Researcher: The target is a YCII-related domain protein from unclassified Syntrophaceae, possibly just one domain of it.

Target sequence: MVIITSRYTKPLEVIDSLLAEHRAFLAEHYRQSKFIVSGPQNPRVGGAILATVGIDEAREIMKKDPFTVHGAAEYSFIEFTPGSHDPRFACFLK

Starting antibody Fv, with each chain numbered sequentially: VH: EVQLLESGGGLEQPGGSLRLSCVVSGFTVSSYEMNWVRQAPGKGLEWVAIIGDNGDRKYHADSVKGRFTISRDDSKNTLFLQMNNLRAEDTAVYYCTTRPDLSSSDGEDFWGQGTLVTVSS VL: DIVMTQSPLSLPVSPGEPASISCRSTQSLLKAELNLVDWYLQKPGQSPQLLIYLNSKRASGVPDRFSGSGSGTYFTLKISRVEAEDFGVYYCVQALLQEMTFGQGTKLEIK

Predicted starting complex, target first:
């Protein structure tokens, strides 16, 4: 399981202009069950994604993100093994 | 040129087995999620199974679960559908197809011409 | 389980007339501000082909007389002026989950 975080390297106006394409990228990876949840950080300096895939696959996936393609964000990856979880989360751990 | 060629269809008896093949050219079978979709004579489209681009994620429709198995052989660039314990209701044209990538700017999918499976006594 | 229900199931239309096909889902297809529905056309004697994806984006080579709209659980495919090559069966498909859930199909046929 991978935590993916980003830092925006362009102004929010540029980020906002890419949101529609970025949301299509997210929707594809939700449909494939590769992403669990995503959203902007608070304060809005970047975003976060929780992914079901391993770190090498996560790195390859994020190369296709419109923010990456347009040089608007940089990503960091933390791979971890789920040790325990709320019972309602079990459907994501298969 | 992209091409998907289904084969392995034919006439079979209830309880019998068939193995469908889909040979892919013009792209690598592991580049897309791949589906089997069927169409009974005079009926609409019915999804049968999907295999993820990494090959680990396989899903089957409830109507075929436990009887059919989707698989692929990357070295032969070929998608398969193993069909066991066939029933009359499985009579259909079987298409192999790609699942469209929602993030793609081109909006393109590929379908084979289909192979007919007939299950009758 | 998501069920996709199309209306009408048969739509007689003369060439040059507009056409409108509706699709309802039993669950909202709105996710991350996107409506996750696709449309396919199967012409007589042919394999299906992608027509519209993400509710409103035309697939490669699809003319601009085709448009998709709607939100949540209700979606519409419109053809502004039906051409001879547009006759066939139209399917809506949910794009939220991994399976392809097809509607029953709407046969667009010569009036």
């Amino acid at each position: 399981m991978v935590i993916i975080t980003s830092r925006y390297t362009k102004p929010l106006e540029v980020i906002d202009s890419l949101l529609a394409e970025h949301r299509a990228f997210l929707a594809e990876h939700y449909r494939q069950s590769k992403f669990i949840v995503s959203g902007p950080q608070n304060p809005r300096v970047g975003g976060a994604i929780l992914a079901t895939v391993g770190i090498d696959e996560a790195r390859e996936i994020m190369k296709k993100d419109p923010f990456t393609v347009h040089g608007a964000a940089e990503y960091s990856f933390i791979e971890f093994t789920p040790g325990s979880h709320d019972p309602r989360f079990a459907c994501f751990l298969k | 040129e992209v091409q998907l060629l289904e084969s392995g269809g034919g006439l079979e008896q209830p309880g019998g087995s068939l193995r469908l093949s889909c040979v892919v050219s013009g792209f690598t079978v592991s580049s897309y999620e791949m589906n089997w979709v069927r169409q009974a004579p005079g009926k609409g489209l019915e999804w049968v199974a999907i295999i993820g681009d990494n090959g680990d994620r396989k899903y089957h429709a409830d109507s075929v679960k436990g009887r059919f198995t989707i698989s692929r052989d990357d070295s032969k660039n070929t998608l398969f559908l193993q069909m066991n314990n066939l029933r009359a209701e499985d009579t259909a044209v079987y298409y192999c197809t790609t699942r469209p990538d929602l993030s793609s700017s081109d909006g393109e999918d590929f379908w084979g011409q289909g192979t007919l499976v007939t299950v009758s006594s | 389980d998501i069920v996709m229900t199309q209306s009408p199931l048969s739509l007689p239309v003369s060439p040059g007339e507009p056409a409108s096909i509706s699709c309802r889902s039993t669950q909202s297809l709105l996710k991350a501000e996107l409506n996750l529905v696709d449309w396919y056309l199967q012409k007589p004697g042919q394999s299906p082909q992608l027509l519209i994806y993400l509710n409103s984006k035309r697939a490669s080579g699809v003319p601009d007389r085709f448009s998709g709209s709607g939100s949540g659980t209700y979606f519409t495919l419109k053809i502004s002026r039906v051409e001879a090559e547009d006759f066939g069966v139209y399917y809506c498909v949910q794009a939220l989950l991994q399976e392809m859930t097809f509607g029953q199909g709407t046969k667009l046929e010569i009036k």

Modeller: All structures and effects here are predictions, and none rests on a binding measurement.

Researcher: What does heavy-chain L102K do?

Modeller: It underperforms the starting baseline in silico. This CDR-H3 leucine lies against target A27 and E28, and its backbone hydrogen-bonds to E28. Lysine might seem a natural partner for the glutamate, but the variant yields no reliable pose. The spot probably needs leucine's branched, nonpolar surface, and L102 stays.

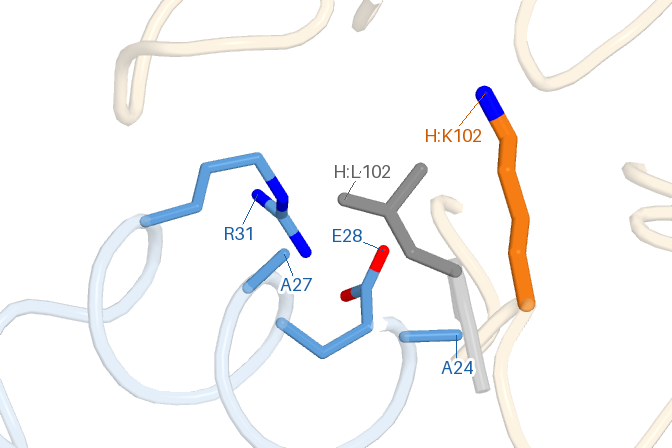
Heavy-chain L102K near target A24, A27, E28 and R31, with the old side chain gray, the new one orange and target residues blue. Here and below, any dashes link polar atoms that lie close in one sampled model; a bond that most other predictions lack is treated as absent in the text.

Researcher: And light-chain E33D?

Modeller: It performs about level with the baseline. In CDR-L1, glutamate both rests against target R23 and forms a salt bridge with it. The shorter aspartate keeps only the bridge, so the charge seems to matter more than the length. The baseline keeps E33.

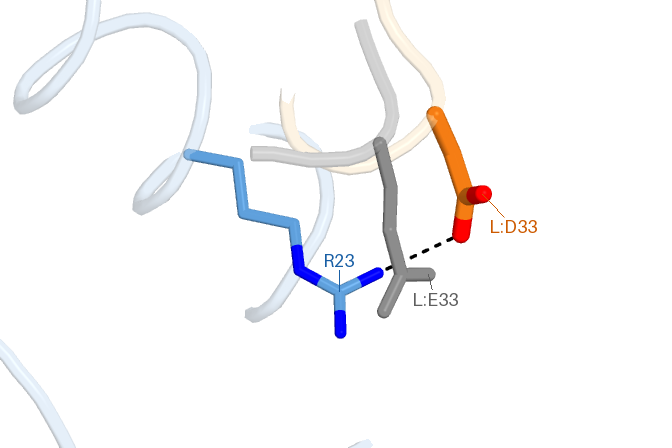
Light-chain E33D beside target R23.

Researcher: What about light-chain K31F?

Modeller: This variant outperforms the baseline in silico. The CDR-L1 lysine has no lasting contact, whereas phenylalanine settles against target L26, A27 and Y30, a hydrophobic helix patch that suits an aromatic ring. Target R31 also changes partners: it loses its salt bridge to heavy-chain E33, but gains packing from heavy-chain L102 and a backbone hydrogen bond from light-chain A95. K31F joins the baseline.

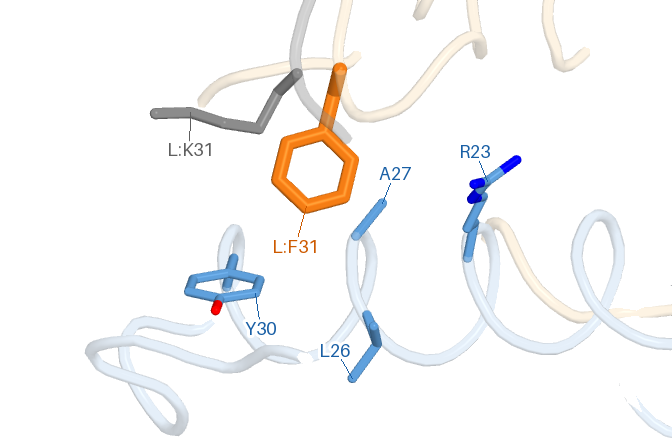
Light-chain K31F with target R23, L26, A27 and Y30.

Researcher: How does light-chain L54D+L96W fare?

Modeller: In silico, the pair underperforms. L54 in CDR-L2 only grazes target A24, and aspartate finds no stable partner. In CDR-L3, tryptophan brushes target R31 just as L96 does, so its bulk adds little. Light-chain L34 also loses its packing against target R23. Neither mutation can be singled out, and both are dropped.

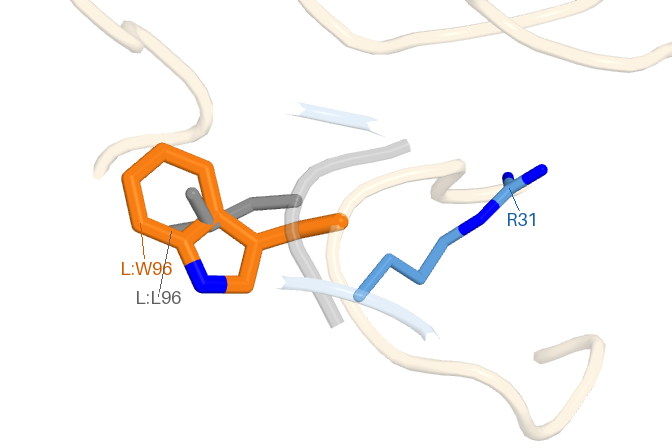
Light-chain L96W near target R31.

Researcher: What happens with heavy-chain R99L + light-chain L34W?

Modeller: It underperforms by a wide margin in silico. In the baseline, heavy-chain R99 in CDR-H3 lies against target R31 despite their shared charge, and light-chain L34 in CDR-L1 covers target R23 and A24. The variant has no dependable pose, so the contacts cannot show which replacement is responsible. Neither is kept.

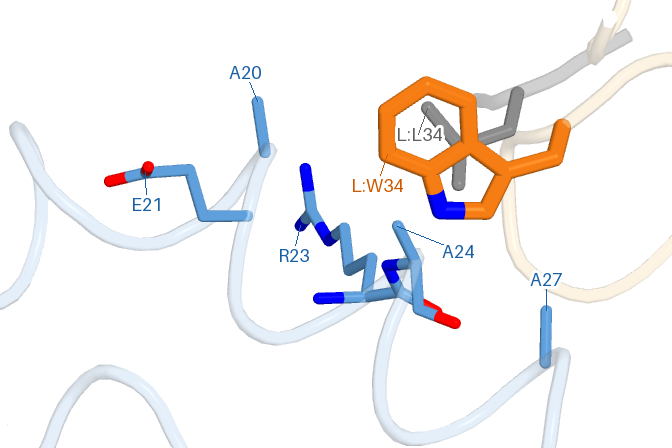
Light-chain L34W near target A20, R23, A24 and A27, with the variant laid onto the earlier design's pose.

Researcher: And heavy-chain R99D alone?

Modeller: That heavily underperforms the baseline in silico. On paper, aspartate turns repulsion from target R31 into attraction, yet no trustworthy pose emerges. Arginine's packing, or perhaps its role in shaping CDR-H3, may outweigh the cost of its charge. It stays.

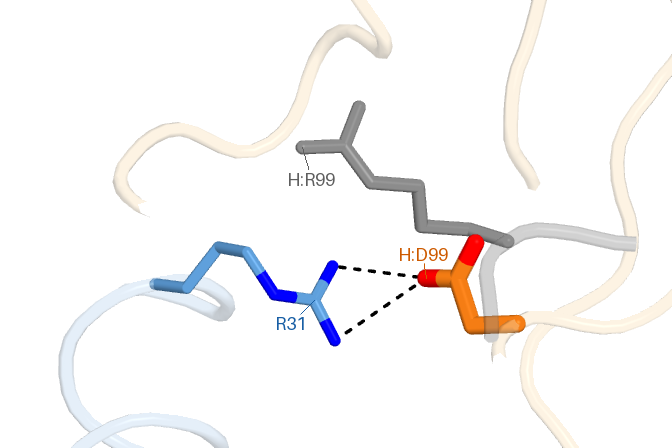
Heavy-chain R99D beside target R31.

Researcher: What does heavy-chain R57S change?

Modeller: The variant underperforms in silico. Arginine reaches from CDR-H2 to target S33, in a loop, lying against it and hydrogen-bonding to its backbone. Serine makes no consistent contact, presumably because it is too short. R57 is retained.

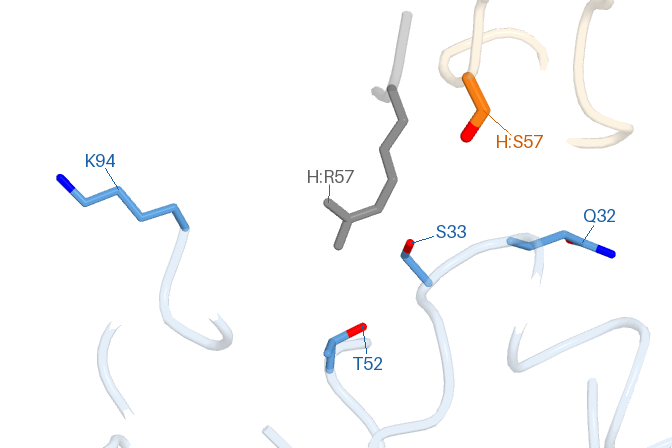
Heavy-chain R57S with target Q32, S33 and T52.

Researcher: And heavy-chain N54S?

Modeller: There is no clear change. This CDR-H2 asparagine only skims target E57, and serine holds no contact, so little is at stake. The baseline stands.

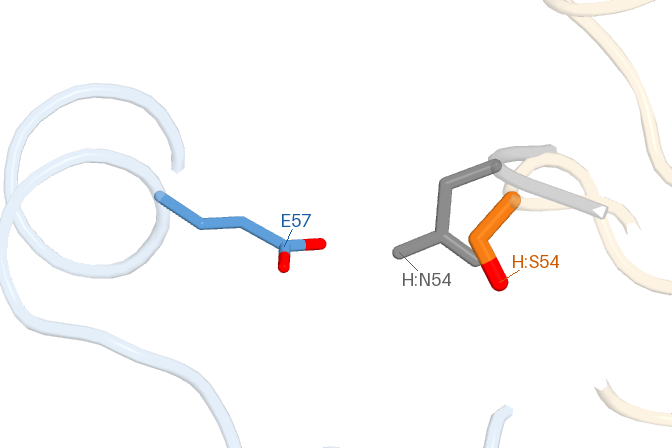
Heavy-chain N54S near target E57.

Researcher: How about heavy-chain R99Q?

Modeller: Glutamine underperforms arginine in silico. It still lies against target R31, without the charge repulsion, and heavy-chain E33 regains its salt bridge there. However, heavy-chain P100 loses a backbone hydrogen bond to target R31, while heavy-chain D101 and L102 lose packing against target E28 and R31, respectively. This suggests that R99 supports the fit of the whole loop, and it remains.

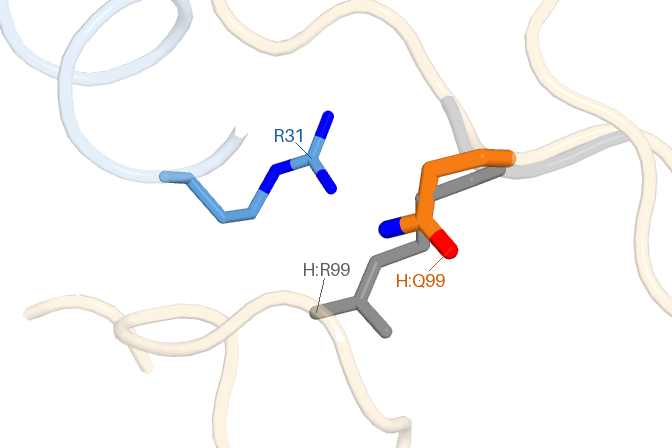
Heavy-chain R99Q beside target R31.

Researcher: What comes of light-chain L97R+Q98R?

Modeller: Together they outperform the baseline in silico. Both original CDR-L3 residues make only glancing contact with target R31, and R97 does no more. R98, though, lies against target Q32 and hydrogen-bonds to its backbone and to target S33. A long hydrogen-bond donor plausibly suits this helix end, but the gain belongs to the pair, and both enter the baseline.

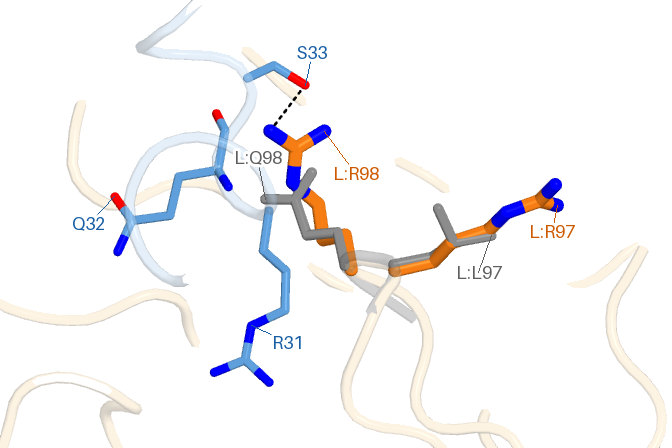
Light-chain L97R+Q98R with target R31, Q32 and S33.

Researcher: What about heavy-chain S103D?

Modeller: It underperforms in silico. The CDR-H3 serine sits against target F25. Aspartate touches target A24 and E28 as well, but brings its negative charge close to that glutamate, and light-chain F31 slips off target L26. Repulsion probably outweighs the added contact, and serine stays.

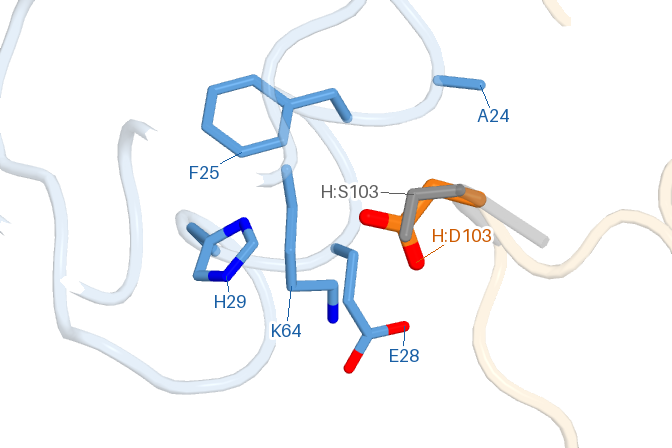
Heavy-chain S103D among target A24, F25 and E28.

Researcher: And light-chain A32L?

Modeller: Leucine outperforms alanine in silico. Where the CDR-L1 alanine reaches only target R23, leucine also covers target L26, A27 and Y30. Light-chain F31 gives up target L26, while light-chain E33 gains packing against target R23. Fuller coverage of the hydrophobic patch is the likely benefit, and A32L is carried forward.

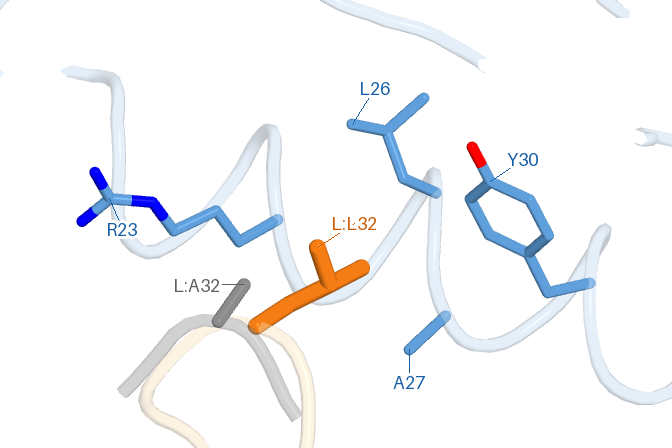
Light-chain A32L against target R23, L26, A27 and Y30.

Researcher: What does heavy-chain N54D do?

Modeller: It roughly matches the baseline. Like serine, aspartate loses the faint touch on target E57, as fits a peripheral position. Light-chain R98 picks up packing against target Q32, to no evident benefit. The mutation is not adopted.

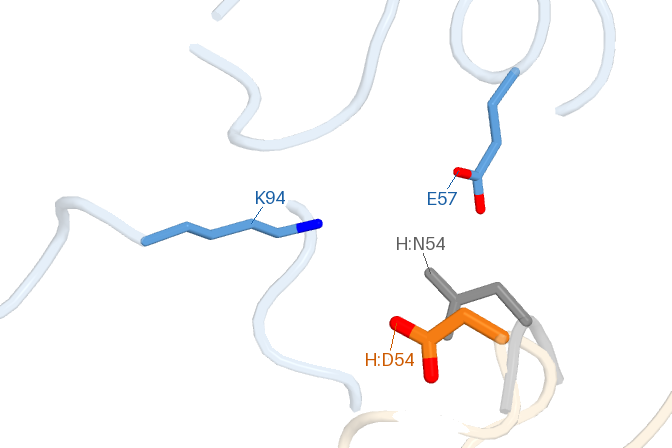
Heavy-chain N54D with target E57 and K94.

Researcher: How does light-chain A95W fare?

Modeller: In silico it underperforms severely. The CDR-L3 alanine makes a backbone hydrogen bond to target R31, and tryptophan replaces that with packing. Target R31 returns to heavy-chain E33 and loses both the heavy-chain P100 hydrogen bond and the contact with heavy-chain L102. Light-chain L34 also comes off target R23. The large ring probably crowds the space around target R31, so alanine remains.

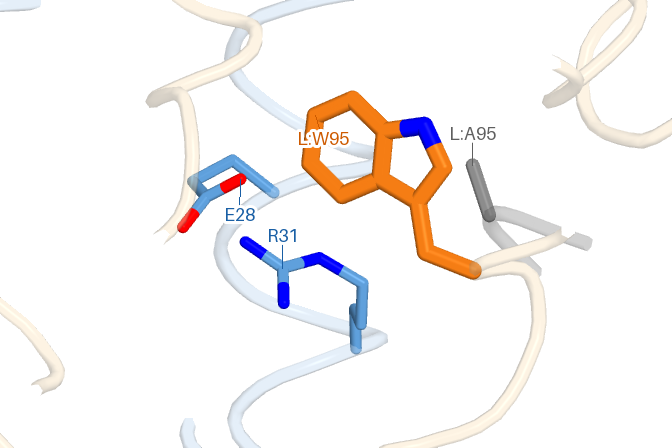
Light-chain A95W near target E28 and R31.

Researcher: And heavy-chain R99E?

Modeller: It underperforms the baseline in silico. Glutamate keeps the packing against target R31 and forms a salt bridge with it, as does heavy-chain E33. Yet target R31 loses its hydrogen bonds to the backbones of heavy-chain P100 and light-chain A95, along with packing from heavy-chain L102. That arrangement appears to be worth more than the charge pairs, and R99 is kept.

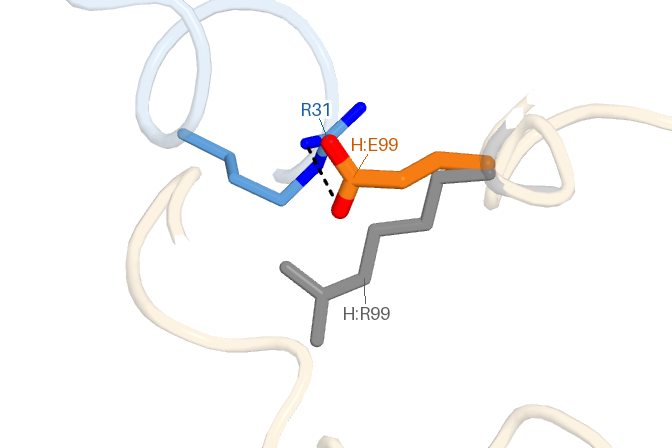
Heavy-chain R99E beside target R31.

Researcher: What about heavy-chain R99N + light-chain A95S?

Modeller: The combination underperforms in silico. Both new residues merely brush target R31, in place of arginine's packing and alanine's backbone hydrogen bond. Again the heavy-chain E33 salt bridge returns as the heavy-chain P100 hydrogen bond disappears. This echoes the glutamine and glutamate variants, though the serine's share cannot be separated. Both are discarded.

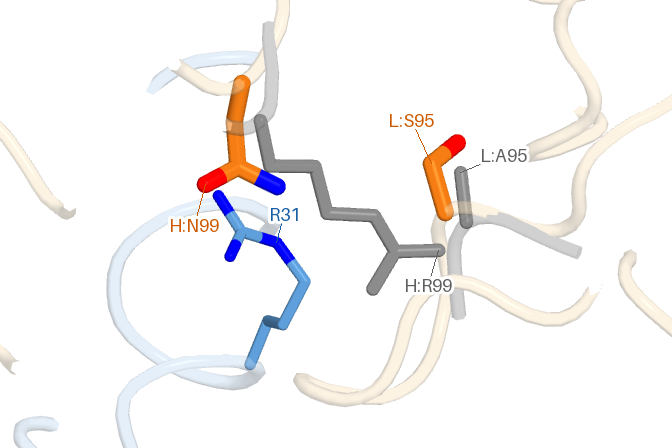
Heavy-chain R99N + light-chain A95S around target R31.

Researcher: What does light-chain R98Y change?

Modeller: Performance is about the same. Arginine hydrogen-bonds to target S33 in this baseline, while tyrosine only grazes target R31. That bond therefore looks dispensable, and the contacts leave the earlier gain from light-chain L97R+Q98R unexplained. The baseline keeps R98.

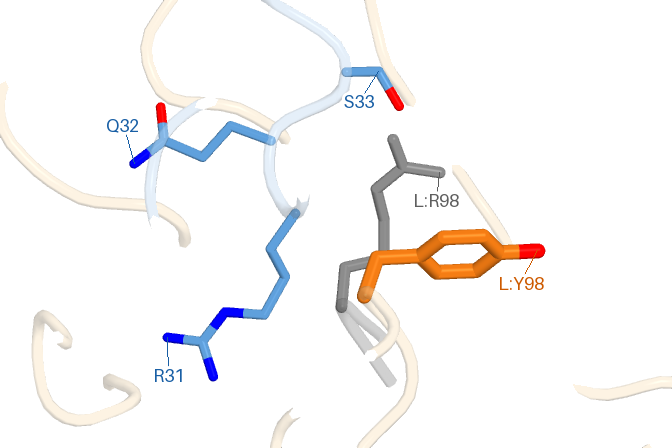
Light-chain R98Y with target R31, Q32 and S33.

Researcher: And heavy-chain D53T+N54D?

Modeller: It comes out about even with the baseline. In CDR-H2, D53 forms a salt bridge with target K34 but sits near the like-charged target E57. Threonine swaps both for a hydrogen bond to target K34, possibly an even trade, while D54 again has no stable partner. Heavy-chain R57 loses a hydrogen bond to target T52, and light-chain R98 gains bonds to the backbone of target R31 and Q32. Neither mutation is kept.

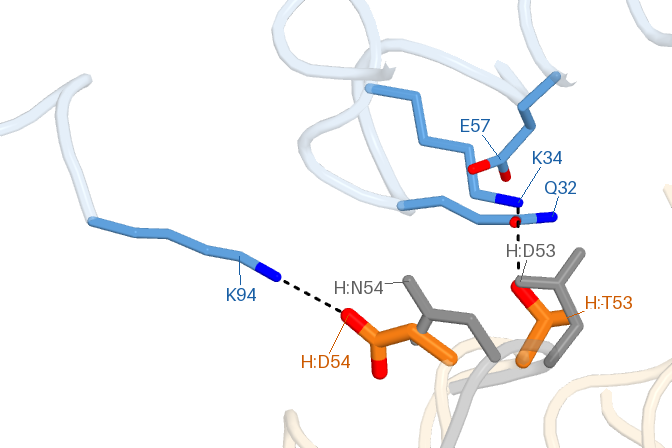
Heavy-chain D53T+N54D near target Q32, K34 and E57.

Researcher: Which design is best overall?

Modeller: The one with light-chain K31F+A32L+L97R+Q98R and the original heavy chain. It far outperforms the start in silico, and its interface is predicted with confidence.

Final sequence: VH: EVQLLESGGGLEQPGGSLRLSCVVSGFTVSSYEMNWVRQAPGKGLEWVAIIGDNGDRKYHADSVKGRFTISRDDSKNTLFLQMNNLRAEDTAVYYCTTRPDLSSSDGEDFWGQGTLVTVSS VL: DIVMTQSPLSLPVSPGEPASISCRSTQSLLFLELNLVDWYLQKPGQSPQLLIYLNSKRASGVPDRFSGSGSGTYFTLKISRVEAEDFGVYYCVQALRREMTFGQGTKLEIK

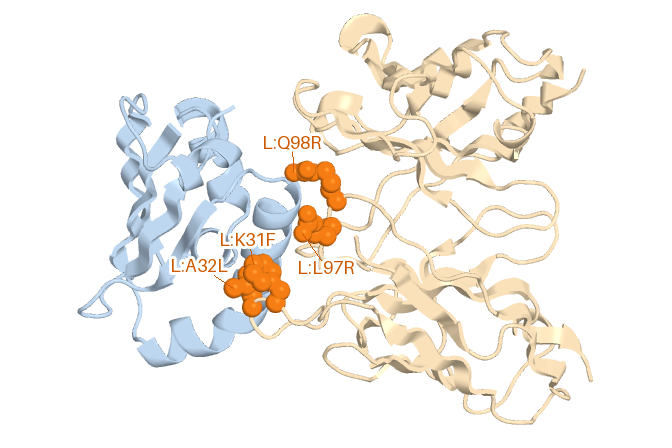
The final complex, with the target pale blue, the binder pale orange and side chains that differ from the start as orange spheres.

Researcher: What does this target want from a binder?

Modeller: The predictions favor hydrophobic cover for target L26, A27 and Y30, supplied by phenylalanine and leucine at light-chain positions 31 and 32. Beside them, target R23 is met by an acid of either length at light-chain 33 and by light-chain L34.

At target R31, they favor backbone hydrogen bonds from heavy-chain P100 and light-chain A95, with packing from heavy-chain R99 and L102. That means arginine at heavy-chain 99 despite its charge, leucine at heavy-chain 102 and alanine at light-chain 95. Target S33 is best reached by the long heavy-chain R57, and target F25 by the small, neutral heavy-chain S103. Heavy-chain 54 and light-chain 98 look tolerant. Light-chain L97R+Q98R is favored as a pair, for reasons the contacts do not settle.

The predictions argue against bulk at light-chain 95, lysine at heavy-chain 102, serine at heavy-chain 57 and an acid at heavy-chain 103, next to target E28. They also discourage replacing heavy-chain R99 to improve its charge match, since a salt bridge to target R31 does not appear to repay the loss of the contacts around it.